The binder covers a patch of an archaeal phosphopantetheine adenylyltransferase made of a short stretch of helix, a neighboring strand and the loops beside them. The surface mixes charged side chains with exposed nonpolar ones. All structures and binding effects described here are inferred by computation, not observed in experiments.

Target sequence: MKEKSVCIGGTFDRLHRGHRALIDKAFEVAGEKGRVFIGIVMNSKKNGVLSFEKRKKELMDYLERKGFVDRATIQPIFDKYGPSISGNFDAIVVSDETFPAAEEINEKRKKLGKKPLQIICIPFVLSKDGKPISSSRIRKGEIDREGNPR

Starting binder, a helical minibinder of 67 residues: SAEEVIKFLYQIFTKRELRQMALNISLENFLELMKELEESRGVKFSEKDIEYVYKYLKEEAEKEERR

This is the structural model for those sequences.
């Protein structure tokens, strides 16, 4: 497969099966020698969101288990775009929730004369009740990180 | 001190992560990052030391880019 530079972004609060699907897809798209930029959103002053350090720690632990660490770049980002508007990326991986942001990114890249990112959208990862797994539901105690009811 | 700020950052970030961050981060965003990290760890550094470290990291990252 052709090597690509891929970006993803998110809060990555309480890393769950949906986050892992996003990460796995990003590394699949990048290929074995491609790289993935992972932006962790810093506007996490919302009630109950884990500290940046805890969110980064959980993300790093997963990357280590998967053997992705050497091909990952993890950075804080301060808006929903991060470096994706001007950066040298080939693709962005999003969920249905974040797909509109990827379209906005490509509109802004076009205005700057930049090549559009390939947008790869994965479906929501669902819990057993048919609803999307989300960090909010985990914080409320409704489901665990695998999407199982509590 | 500035040395304490640098040591603190290396507890959280690798050297490569800090270099890449320094190339692209504004002072305003770096201060926001530090505020969140300070709150998380229950520590506080002077803004003067934080700004000094920002400048130092940015200069070091720019030197590495010119190689």
């Amino acid at each position: 497969m052709k090597e690509k530079s891929v970006c993803i972004g998110g809060t990555f609060d309480r890393l769950h099966r949906g986050h892992r699907a996003l990460i796995d897809k990003a590394f699949e798209v990048a290929g074995e020698k491609g790289r993935v930029f992972i932006g962790i959103v810093m506007n996490s002053k919302k009630n109950g969101v884990l500290s940046f350090e805890k969110r980064k720690k959980e993300l790093m632990d997963y990357l280590e288990r998967k053997g992705f660490v050497d091909r990952a770049t993890i950075q804080p980002i301060f808006d929903k775009y991060g470096p994706s508007i001007s950066g040298n990326f080939d693709a962005i991986v999003v969920s249905d929730e974040t797909f509109p942001a990827a379209e906005e990114i490509n509109e802004k890249r076009k205005k700057l004369g930049k090549k559009p990112l390939q947008i790869i959208c994965i479906p929501f990862v669902l819990s057993k009740d048919g609803k999307p797994i989300s960090s909010s539901r985990i914080r409320k105690g409704e489901i665990d990180r695998e999407g199982n009811p509590r | 001190s500035a040395e304490e700020v640098i040591k603190f950052l290396y507890q959280i970030f690798t050297k490569r992560e800090l270099r890449q961050m320094a190339l692209n981060i504004s002072l305003e965003n770096f201060l926001e990052l530090m505020k969140e990290l300070e709150e998380s760890r229950g520590v506080k550094f002077s803004e003067k030391d934080i700004e000094y470290v920002y400048k130092y990291l940015k200069e070091e990252a720019e030197k590495e880019e010119r190689r």

The target's helix supplies F52 through K56, its strand supplies T73 through P76, and its loops add M42, S51 and F78. Every substitution is made in the binder and judged against the baseline, the best design up to that point.

## Positions 20 and 58

What do Q20->I and K58->R do together? The calculation favors the pair, which becomes the baseline. In helix 2, Q20 only grazes the target's Q75, whereas isoleucine rests against both T73 and Q75. Position 58, in helix 4, has no lasting target contact with either side chain. Closer packing on the strand is a plausible cause, but neither substitution is tested alone.

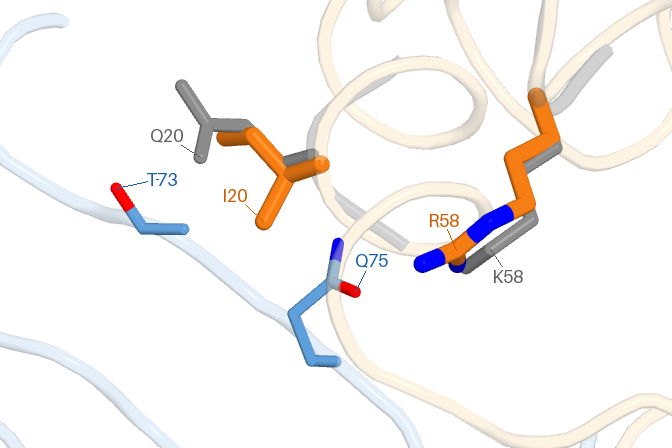
Q20->I and K58->R, with the target's T73 and Q75; old side chains are gray, new ones orange and target residues blue. Dashes in these pictures mark polar contacts in a single prediction; some don't hold up in repeat predictions, and the text doesn't count them.

## Position 40

How does S40->H fare in helix 3? The calculation is about indifferent, so serine stays. Histidine turns a faint touch on the target's S51 and E53 into packing, but in this setting the added contact brings no predicted gain.

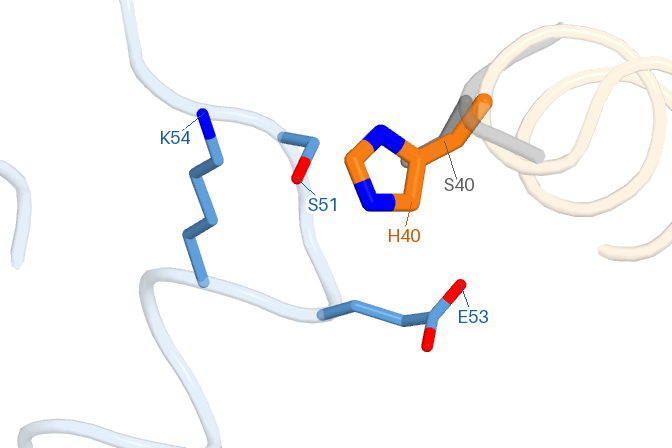
S40->H beside the target's S51, E53 and K54.

## Position 21

What follows from M21->L in helix 2? The predicted outcome is essentially unchanged, and methionine is kept. Both residues hydrogen bond with the target's Q75 through a backbone group and lie against P76, so leucine appears able to do the same job. The binder's F13 loses its packing on the target's K56 without evident cost.

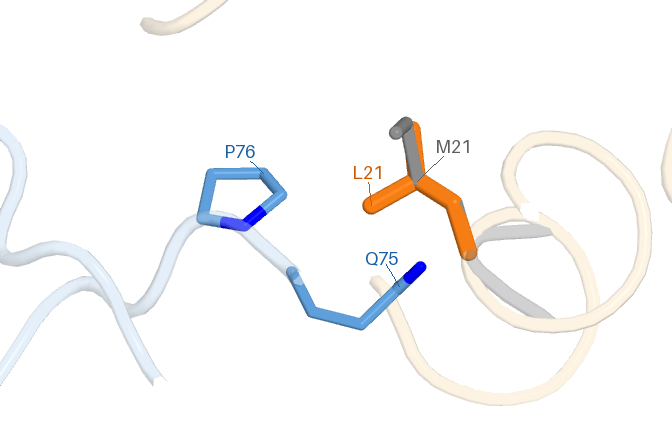
M21->L with the target's Q75 and P76.

## Position 33

What happens with L33->Y in helix 3? This design is strongly disfavored by the calculation and is dropped. Leucine sits against the target's M42 and P76, while the tyrosine variant cannot be placed reliably on the target. A large ring with a polar tip may not fit this nonpolar spot, though that remains a guess.

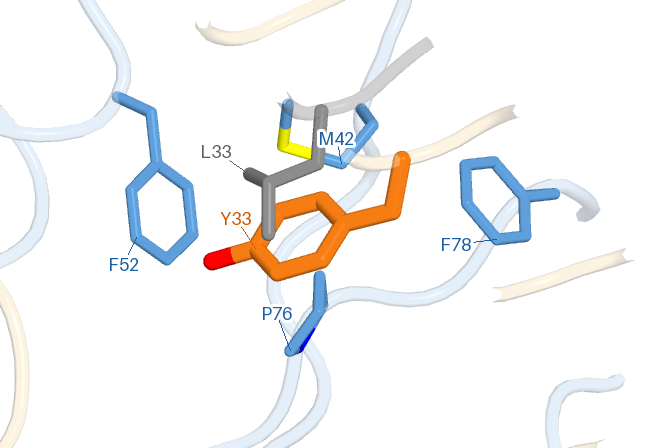
L33->Y with the target's M42, F52, P76 and F78.

## Position 37

How is L37->H received in helix 3? The calculation disfavors it heavily, so leucine remains. L37 just brushes the target's F52, and histidine presses on both F52 and E53. Meanwhile, the binder's E36 loses its hydrogen bond to the F52 backbone and its salt bridge with the target's R55, and the binder's F13 comes off K56. The polar ring seems to gain contact by unsettling its neighbors.

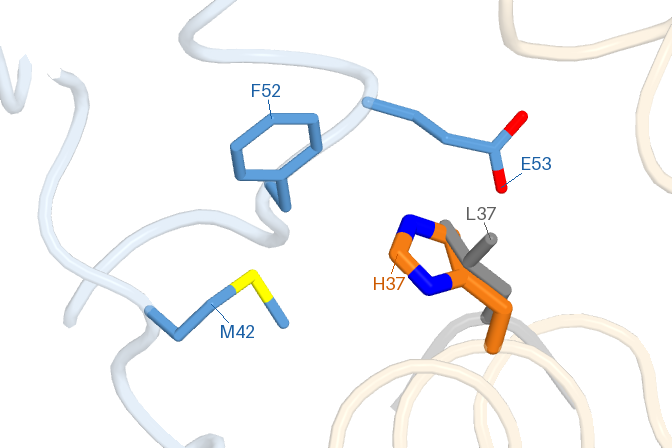
L37->H near the target's M42, F52 and E53.

## Positions 16 and 29

What comes of combining R16->T and N29->I? The pair is sharply disfavored and is discarded. In helix 2, R16 hydrogen bonds to the target's T73 despite lying near the like-charged R35, while threonine holds no stable contact. In helix 3, isoleucine packs on the target's F78 as asparagine does, but the binder's E32 loses touch with that ring. The penalty cannot be assigned to either substitution.

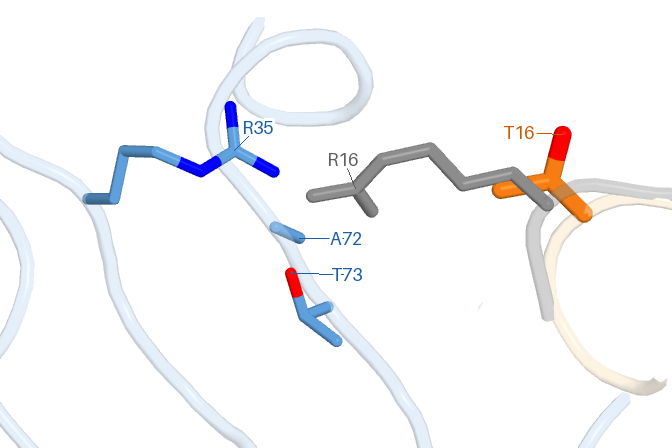
R16->T with the target's R35, A72 and T73.

## Position 12

Does I12->V matter in helix 1? It makes little difference to the calculation, and isoleucine stays. Valine preserves both the packing on the target's E53 and the backbone-mediated hydrogen bond with K56, and the binder's L37 now reaches E53 too. The extra carbon of isoleucine looks dispensable.

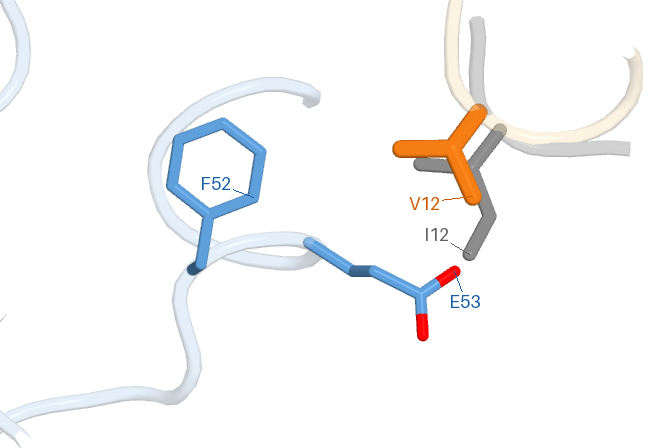
I12->V beside the target's F52 and E53.

## Position 17

What is the effect of E17->F in helix 2? The calculation disfavors it, and glutamate is retained. E17 forms a salt bridge with the target's K56 and a backbone-mediated hydrogen bond with Q75. Phenylalanine keeps the hydrogen bond and packs on F52, K56, Q75 and P76, but cannot pair with a charge. The binder's L33 also leaves the target's M42 and P76, and E36 leaves M42, suggesting that the ring crowds helix 3 away.

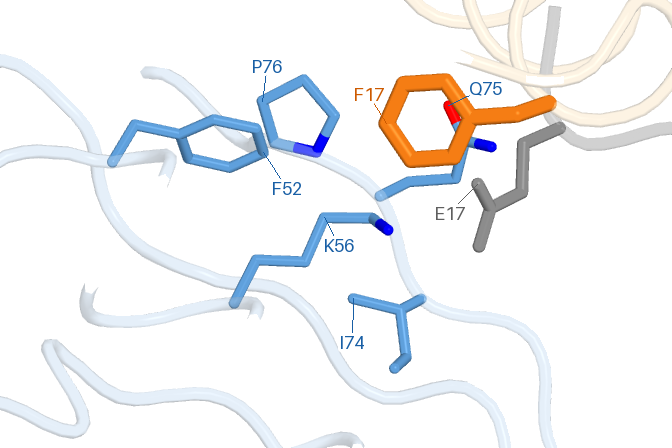
E17->F among the target's F52, K56, I74, Q75 and P76.

## Positions 17 and 20

How do E17->Y and I20->Q perform together? They are strongly disfavored, and the baseline stands. The design removes the glutamate that pairs with the target's K56 and the isoleucine that packs on T73 and Q75. No trustworthy binding arrangement emerges, and this design alone cannot separate the two effects.

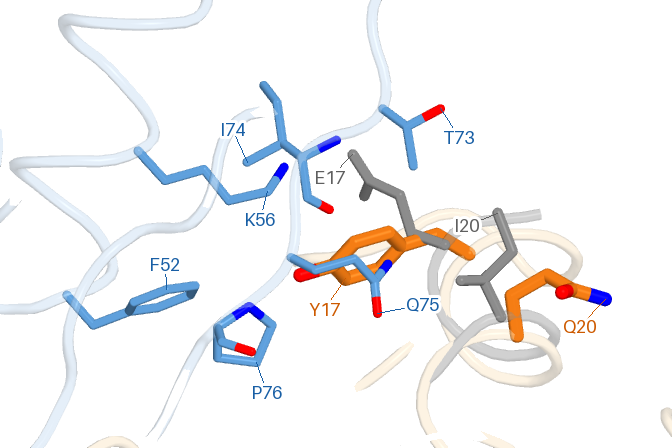
E17->Y and I20->Q, laid onto the earlier design's pose, with the target's F52, K56, T73, I74, Q75 and P76.

## Positions 33 and 41

Where do L33->G and R41->M lead? The calculation disfavors them by a wide margin, and neither is kept. Glycine gives up leucine's packing on the target's M42 and P76 and only skims F78. Methionine loses arginine's packing and salt bridge with the target's E53, and the binder settles in a different orientation. Either loss could contribute, as could glycine's tendency to weaken a helix.

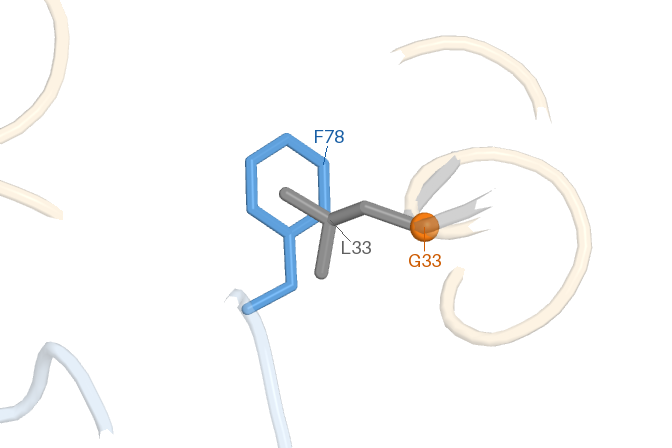
L33->G near the target's F78, with the old binder laid onto the new pose.

## Position 17 on its own

What does E17->Y do by itself? It is heavily disfavored and is set aside. Glutamate's links to the target's K56 and Q75 give way to a model with no dependable placement, so tyrosine suffices for a large penalty even with I20 present. Both aromatic replacements fare poorly here, which may reflect lost charge, added bulk or both.

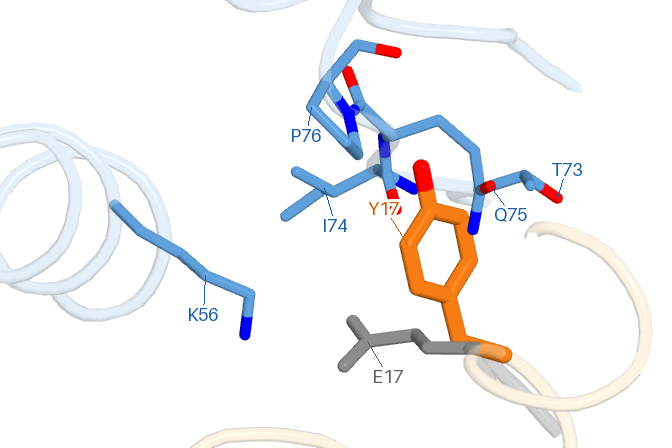
E17->Y, laid onto the earlier design's pose, with the target's K56, T73, I74, Q75 and P76.

## Position 16

What changes with R16->K? The calculation has no clear preference, so arginine remains. Lysine still lies near the target's positive R35 but lacks the hydrogen bond to T73. That bond therefore seems expendable, and its loss is unlikely to be the whole explanation for the earlier result with R16->T and N29->I.

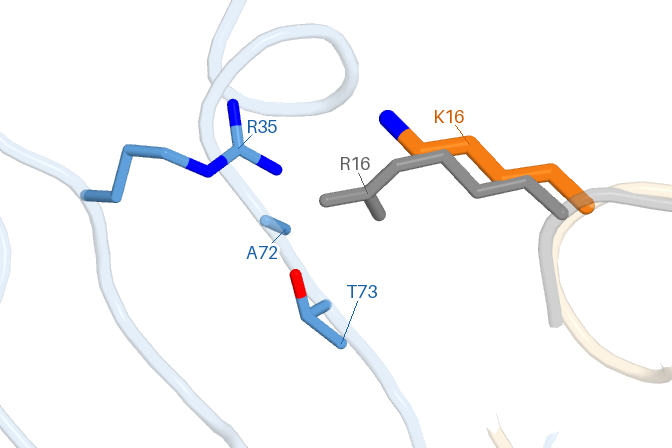
R16->K with the target's R35, A72 and T73.

## Position 36

How does E36->D play out in helix 3? It is favored by the calculation and becomes the new baseline. Aspartate keeps the packing on the target's M42 and the hydrogen bond to the F52 backbone, while giving up the salt bridge with R55. The binder's S40 gains a hydrogen bond to the target's S51. The shorter side chain may let helix 3 sit more snugly, outweighing the lost charge pair.

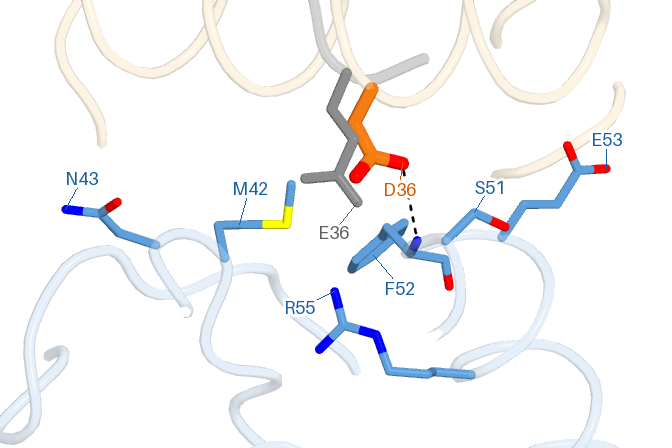
E36->D with the target's M42, N43, S51, F52, E53 and R55.

## Position 21 with D36

What does M21->L do now that D36 is present? It is again neither favored nor disfavored, and methionine stays. The hydrogen bond with the target's Q75 and the packing on P76 both persist, supporting the idea that either nonpolar side chain serves.

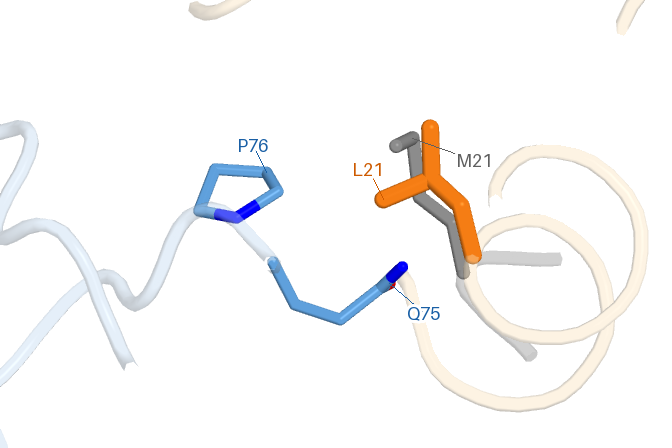
M21->L beside the target's Q75 and P76.

## Position 40 with D36

And S40->H in this setting? The calculation favors it, and histidine joins the baseline. It keeps serine's hydrogen bond to the target's S51 and adds packing on S51, E53 and K54. The same substitution was neutral alongside E36, so D36 probably helps position the ring to hydrogen bond and pack at once.

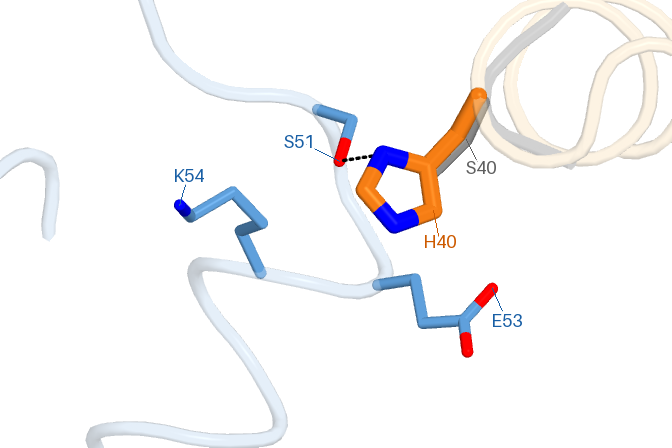
S40->H against the target's S51, E53 and K54.

## Position 32

What results from E32->I in helix 3? The prediction stays about level, and glutamate is kept. Both side chains lie against the target's F78, and the binder's I25 picks up contact with P76. A more hydrophobic partner for F78 seems to offer no advantage here.

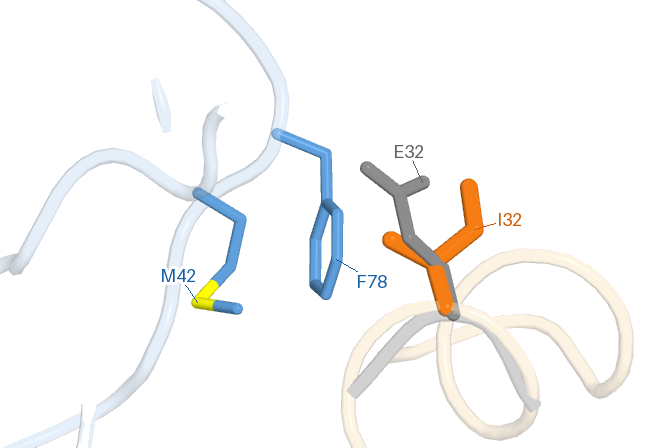
E32->I with the target's M42 and F78.

## Position 13

How does F13->H fare in the loop after helix 1? This design is disfavored, so phenylalanine stays. F13 packs on the target's F52 and K56. Histidine still meets F52 but trades the K56 packing for a hydrogen bond. The smaller, more polar ring is probably a poorer partner for the target's aromatic side chain.

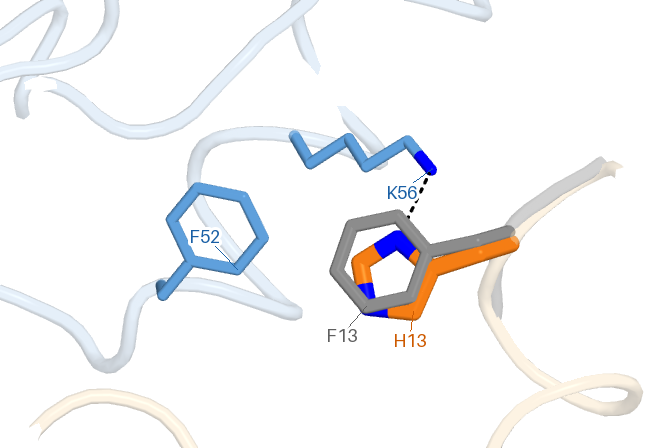
F13->H with the target's F52 and K56.

## Position 31

What about L31->K in helix 3? The calculation registers no real change, and leucine remains. Neither side chain keeps up contact with the target, which likely explains why the added charge is tolerated.

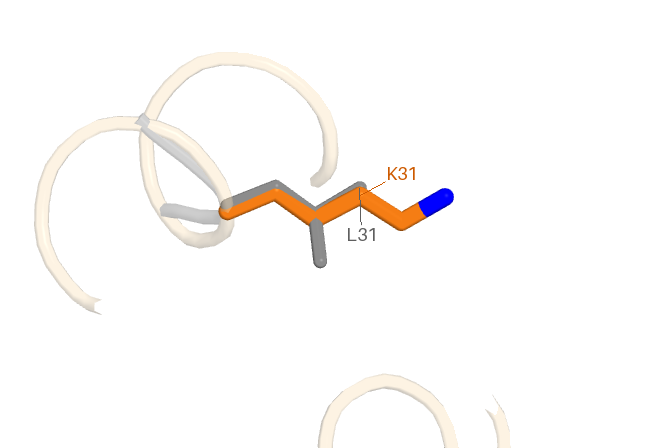
L31->K, with no target residue close enough to draw.

## The overall best design

The best design carries Q20->I, K58->R, E36->D and S40->H. The calculation favors it strongly over the start and models its interface with confidence.

Final sequence: SAEEVIKFLYQIFTKRELRIMALNISLENFLELMKDLEEHRGVKFSEKDIEYVYKYLREEAEKEERR

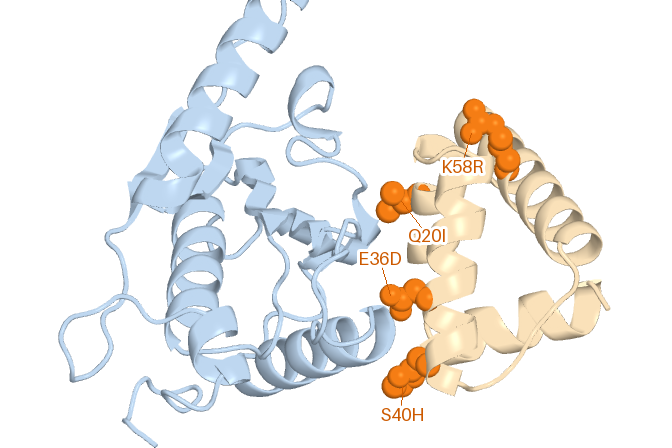
The whole final complex, with the target pale blue, the binder pale orange and side chains that differ from the start as orange spheres.

## What this target wants

The predictions favor a nonpolar center, with the binder's F13 against the target's F52 and its L33 against M42, F52 and P76. Around it, the binder's E17 pairs with the target's K56 and its R41 with E53, although R41 is never changed alone. Along the target's helix and adjoining loop, they favor a short acid at binder position 36 together with histidine at 40. Isoleucine at 20 appears to suit the strand, with the caveat that it arrives with R58.

There is predicted latitude for valine at binder position 12, lysine at 16 or 31, leucine at 21 and isoleucine at 32. The calculation argues against phenylalanine or tyrosine at 17, tyrosine at 33, and histidine at 13 or 37, as well as the pairs T16 with I29 and G33 with M41. Added contact appears most useful when it leaves the neighboring interactions in place.